Biochemist: What is the target, and where does the binder sit?

Structural biologist: It is a bacterial TfoX N-terminal domain-containing protein. The binder, a nanobody, sits against a helix near its N-terminus and the loop that follows. All structures and binding effects here, however plausible, are computed rather than measured.

Biochemist: The target sequence is: MIDPDRIARYERLVASNSNFELKGKNMLFTSVNGYMFSQLNKAGELGIRLSKEDGEEFIKTYQSSLFKSYGAVMRGYVVLPDSMLDNTALAAKFLQKSYEFVLSLPPK

The starting nanobody is: EVQLVESGGGLVQAGGSLRLSCAASGSISNIAGVGWYRQAPGKQRVVVASIYSSGLIVYSNSVKGRFTISRDNAKNTVYLQMNSLKPEDTAVYYCWLLQRGLPEYWGQGTQVTVSS

Numbering runs sequentially along each chain, without an antibody scheme. In the binder's CDR3, R100 rests against target S18. Does R100→F improve binding?

Structural biologist: No, predicted binding is far worse, and the candidate has no reliable placement. The swap trades a flexible, charged side chain for a nonpolar ring, but the original contact doesn't explain so large a loss.

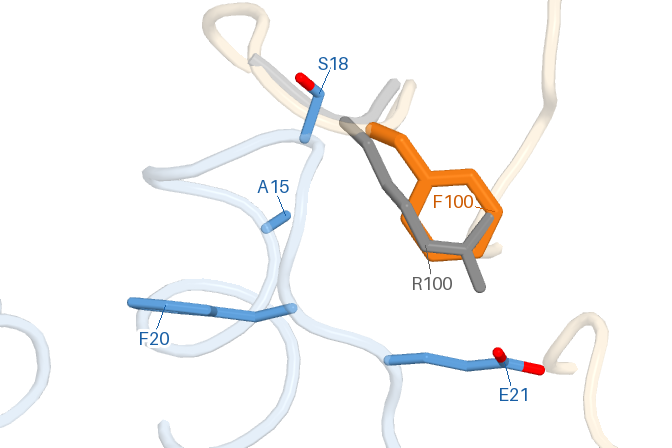
R100→F overlaid on the earlier pose, with the old side chain gray, the new one orange, and target A15, S18, F20 and E21 blue. These views use one predicted model apiece and draw its polar contacts as dashes; some don't hold up in repeat predictions, and the text doesn't count them.

Biochemist: In CDR2, Y52 lies against target I7 and E11, while Y59 grazes target P4. Any benefit from Y52→F with Y59→K?

Structural biologist: None. The pair is a predicted liability and leaves the pose uncertain. Either the lost hydroxyl at 52 or the added charge at 59 could be responsible.

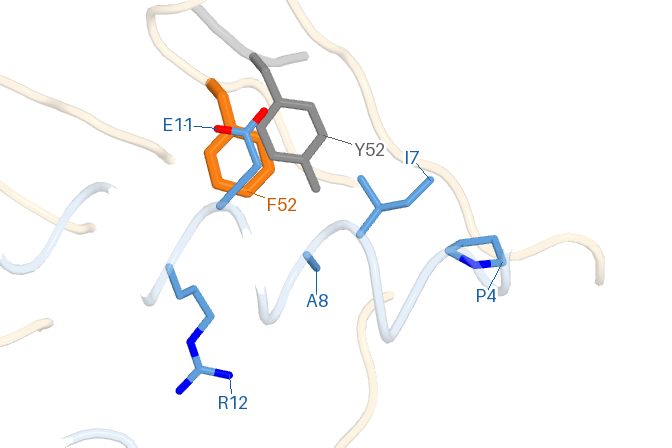
Y52→F beside target I7, A8 and E11.

Biochemist: G33 in CDR1 has no steady target contact. What happens when the binder carries G33→A?

Structural biologist: Predicted binding improves, and this becomes the template for further swaps. Binder A33 brushes target E11, and neighboring binder A32 now packs against it too. Alanine may help by restricting the loop's flexibility.

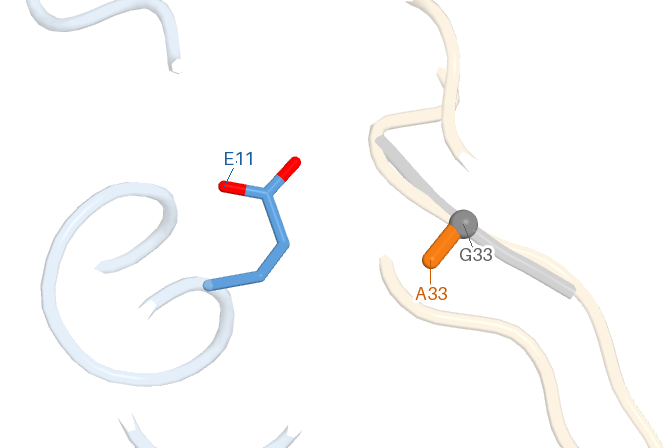
G33→A near target E11.

Biochemist: L56 in CDR2 contacts target L28. Would L56→D disrupt binding?

Structural biologist: Yes, severely in the prediction, with no dependable pose. A carboxylate probably suits that leucine poorly, since it would shed water without gaining a polar partner.

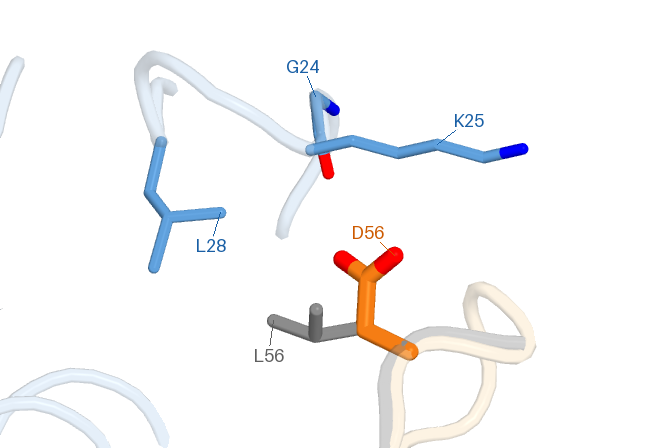
L56→D overlaid on the earlier pose, near target G24, K25 and L28.

Biochemist: Binder Y52 now touches target I7, A8 and E11 and hydrogen-bonds to A8's backbone. V58, also in CDR2, covers target P4 and I7. How does Y52→D with V58→I look?

Structural biologist: Very poor; modelled binding deteriorates and the placement is unclear. Losing the ring's packing is a plausible cause, though the larger isoleucine may contribute.

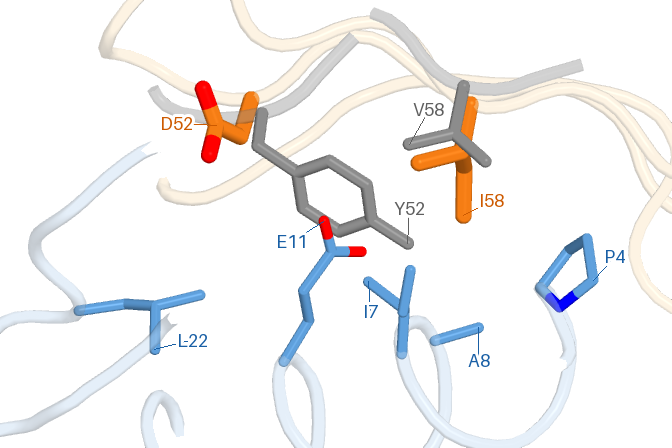
Y52→D and V58→I with target P4, I7, A8 and E11.

Biochemist: N30 in CDR1 skims target S18, and L98 in CDR3 nestles against target E11, R12 and A15. Does N30→Y with L98→Y improve binding?

Structural biologist: No, the prediction is much worse, without a trustworthy pose. Tyrosine at 98 might crowd the helix, but the two effects can't be separated.

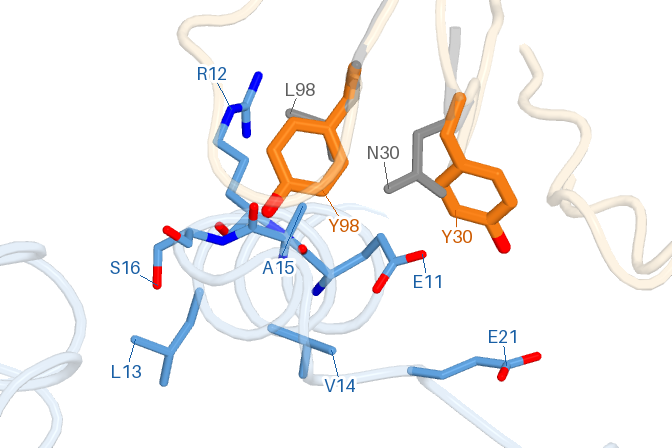
N30→Y and L98→Y overlaid on the earlier pose, near target E11, R12 and A15.

Biochemist: Binder A32 leans on target E11, and S54 in CDR2 just reaches target L22 and G24. Any benefit from A32→G with S54→N?

Structural biologist: Yes, a predicted benefit, and both enter the template. Binder G32 only grazes E11, while N54 packs against L22 and hydrogen-bonds to G24's backbone. Binder Y52 also gains contact with target L22, and binder W96 with target A8. The longer amide may anchor the target loop, though neither swap earns the credit alone.

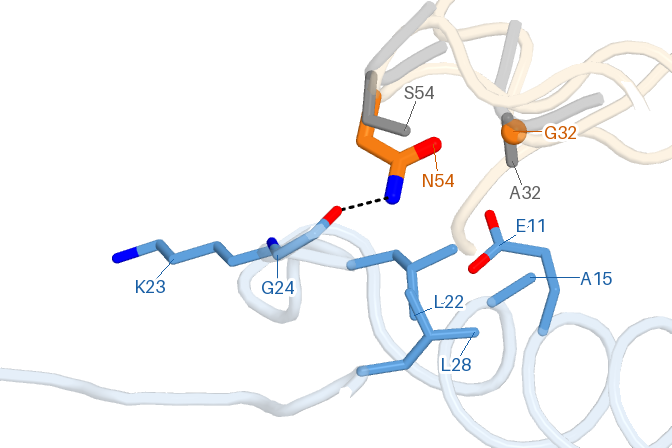
A32→G and S54→N with target E11, L22 and G24.

Biochemist: L102 in CDR3 lightly touches target A15. What happens with L102→A?

Structural biologist: Binding is expected to stay about level, so the template keeps leucine. Alanine makes the same glancing contact, suggesting that the larger side chain adds little.

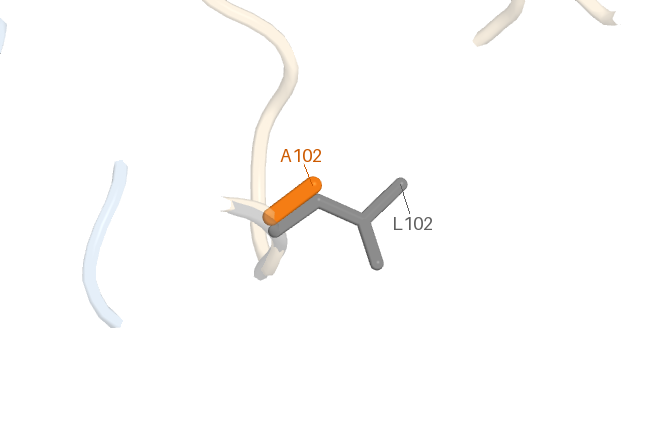
L102→A, with no target residue close enough to draw.

Biochemist: Binder Y52 spans target I7, A8, E11 and L22, and binder Y59 still brushes target P4. Would Y52→S with Y59→D disrupt binding?

Structural biologist: Yes, computed binding falls sharply. Binder S52 hydrogen-bonds to E11, but the ring's packing and its bond to A8's backbone are gone, as is binder W96's contact with A8. Binder D59 still grazes P4. The lost packing seems the likelier cause, although the new charge may matter.

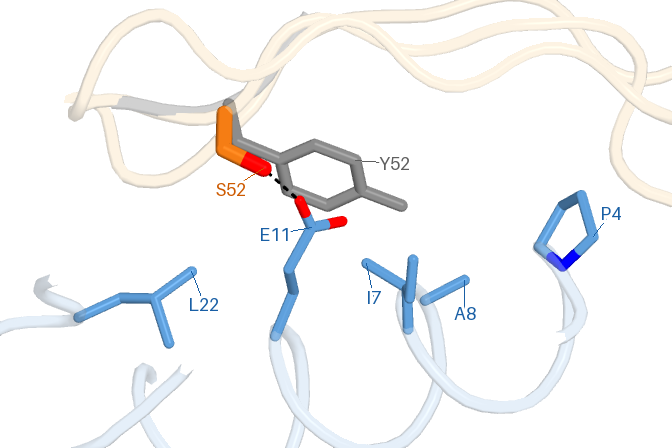
Y52→S among target I7, A8, E11 and L22.

Biochemist: Binder R100 now lies along target A15, S18 and E21. Does R100→Y improve binding?

Structural biologist: Yes, in the prediction, and Y100 joins the template. It packs against target E11, V14, A15, S18, F20 and E21, and hydrogen-bonds to E11 and the backbone of target L22. Binder S53 also gains a hydrogen bond to E11. The hydroxyl may explain why tyrosine fares better than phenylalanine, although that swap is made on an earlier template.

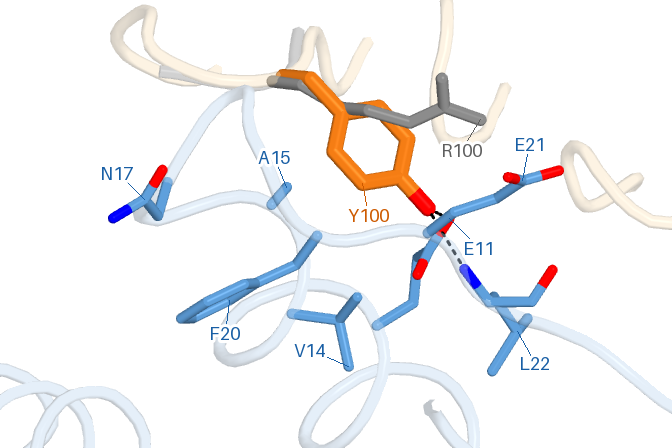
R100→Y with target E11, V14, A15, F20, E21 and L22.

Biochemist: Binder G32 skims target E11, while binder Y52 bridges the helix and target L22. Any benefit from G32→I with Y52→R?

Structural biologist: None. It's a heavy predicted liability, with no settled pose. Arginine may not reproduce the ring's fit, or branched isoleucine may crowd CDR1.

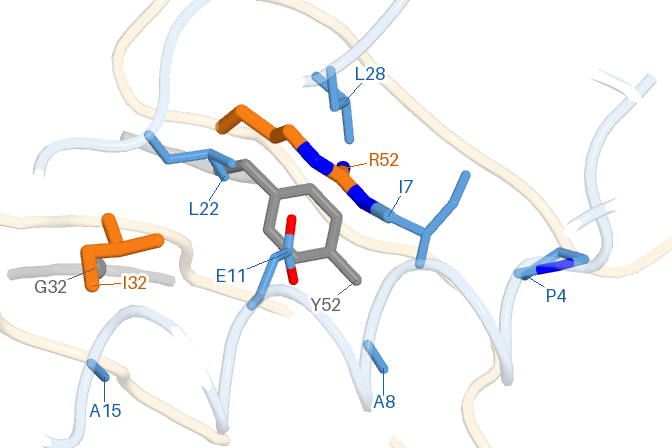
G32→I and Y52→R near target I7, A8, E11 and L22.

Biochemist: Binder N54 touches target L22 and bonds to target G24's backbone. What happens with N54→L?

Structural biologist: Predicted binding deteriorates greatly, and no convincing pose emerges. Leucine is similar in size but its side chain cannot hydrogen-bond, which suggests the polar link matters.

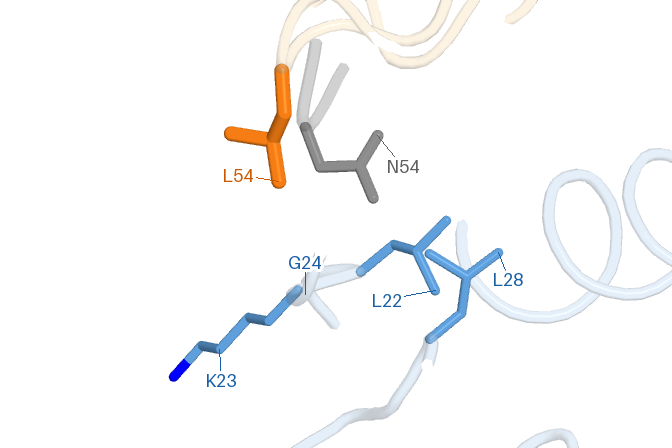
N54→L beside target L22, K23 and G24.

Biochemist: Binder A33 brushes target E11, and binder Y52 retains its packing and its bond to target A8. Would A33→K with Y52→L disrupt binding?

Structural biologist: Yes, modelled binding suffers badly and the placement is unreliable. Lysine may be too long for position 33, and leucine lacks both ring and hydroxyl. Either could account for it.

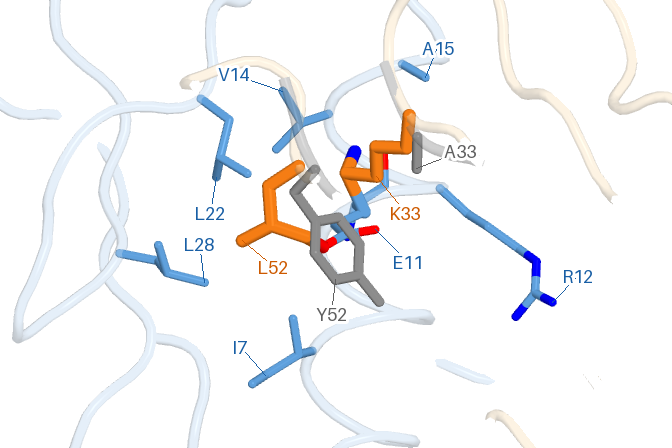
A33→K and Y52→L with target I7, E11, A15 and L22.

Biochemist: Binder L56 now meets target I7 and L28, and W96 in CDR3 rests on target A8. How does L56→V with W96→E look?

Structural biologist: Poor; expected binding drops steeply, with no clear pose. Both swaps plausibly remove nonpolar contact, since valine has less reach and glutamate replaces a broad ring with a charge.

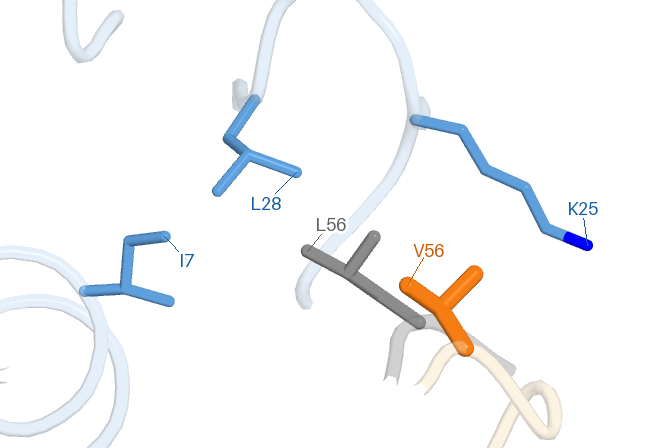
L56→V overlaid on the earlier pose, near target I7, K25 and L28.

Biochemist: Binder V58 covers target P4 and I7, while binder L102 now has no steady contact. Does V58→R with L102→G improve binding?

Structural biologist: No, this candidate is predicted to be far worse and can't be placed reliably. I suspect the bulky charge on a nonpolar patch, though glycine could also loosen CDR3.

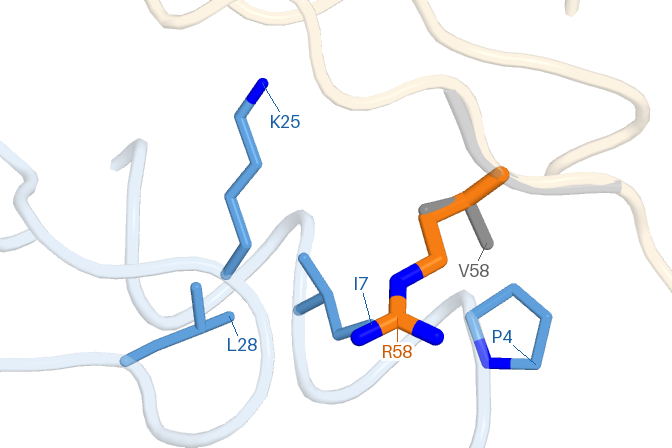
V58→R overlaid on the earlier pose, near target P4 and I7.

Biochemist: Binder N54 holds target L22 and G24, and binder L98 meets target E11, R12 and A15. Any benefit from N54→D with L98→F?

Structural biologist: None. The computed loss is large and the pose is uncertain. Aspartate lacks the amide's hydrogen-bond donor, and phenylalanine may be too bulky against the helix, but neither effect is isolated.

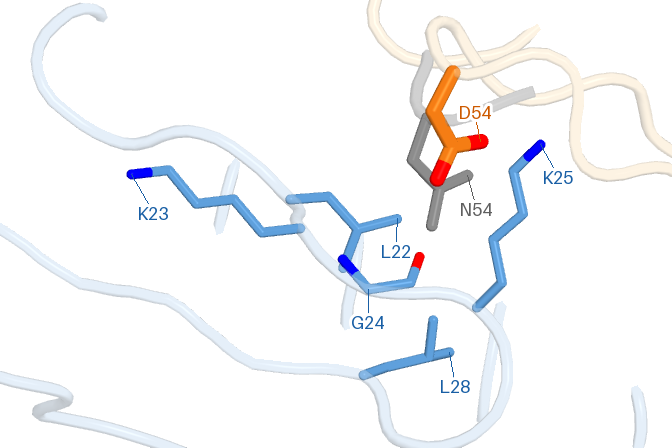
N54→D overlaid on the earlier pose, near target L22, G24 and K25.

Biochemist: Binder Y100 packs between helix and loop, bonding to target E11 and L22. What happens with Y100→T?

Structural biologist: Binding is predicted to weaken drastically, without a dependable pose. Threonine keeps a hydroxyl but is probably too short to fill that space or reach the same partners.

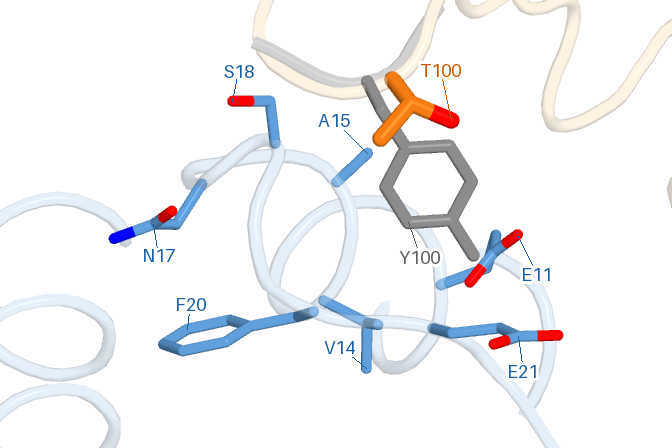
Y100→T overlaid on the earlier pose, near target E11, V14, A15 and F20.

Biochemist: Which candidate is best overall?

Structural biologist: The template carrying A32→G, G33→A, S54→N and R100→Y. Its predicted binding is far better than the starting nanobody's, and its interface is modelled with confidence.

Its sequence is: EVQLVESGGGLVQAGGSLRLSCAASGSISNIGAVGWYRQAPGKQRVVVASIYSNGLIVYSNSVKGRFTISRDNAKNTVYLQMNSLKPEDTAVYYCWLLQYGLPEYWGQGTQVTVSS

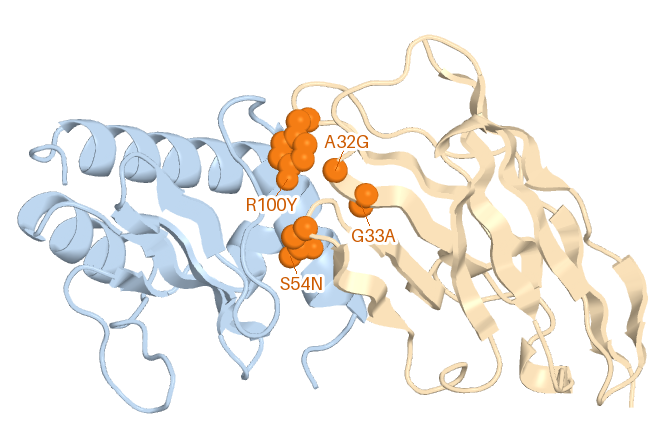
The final complex, with the target pale blue, the binder pale orange, and side chains that differ from the start as orange spheres.

Biochemist: So what does this target want from a binder?

Structural biologist: The predictions favor tyrosines at binder positions 52 and 100, each combining broad packing with hydrogen bonding, and asparagine at 54 to reach the target loop's backbone. They favor small residues at 32 and 33, and nonpolar side chains at 56, 58, 96 and 98 to cover target P4, I7, A8, A15 and L28.

Binder S53 bonds to target E11, binder Y37 and E104 engage target R12, binder V47 meets target P4, and binder G101 forms a backbone bond with target A15, though no swap probes these positions.

The predictions argue against aspartate at 56, leucine at 54, and phenylalanine or threonine at 100. They also discourage replacing Y52, adding charge at 58 or 96, or putting a ring at 98, but that evidence comes only from paired swaps.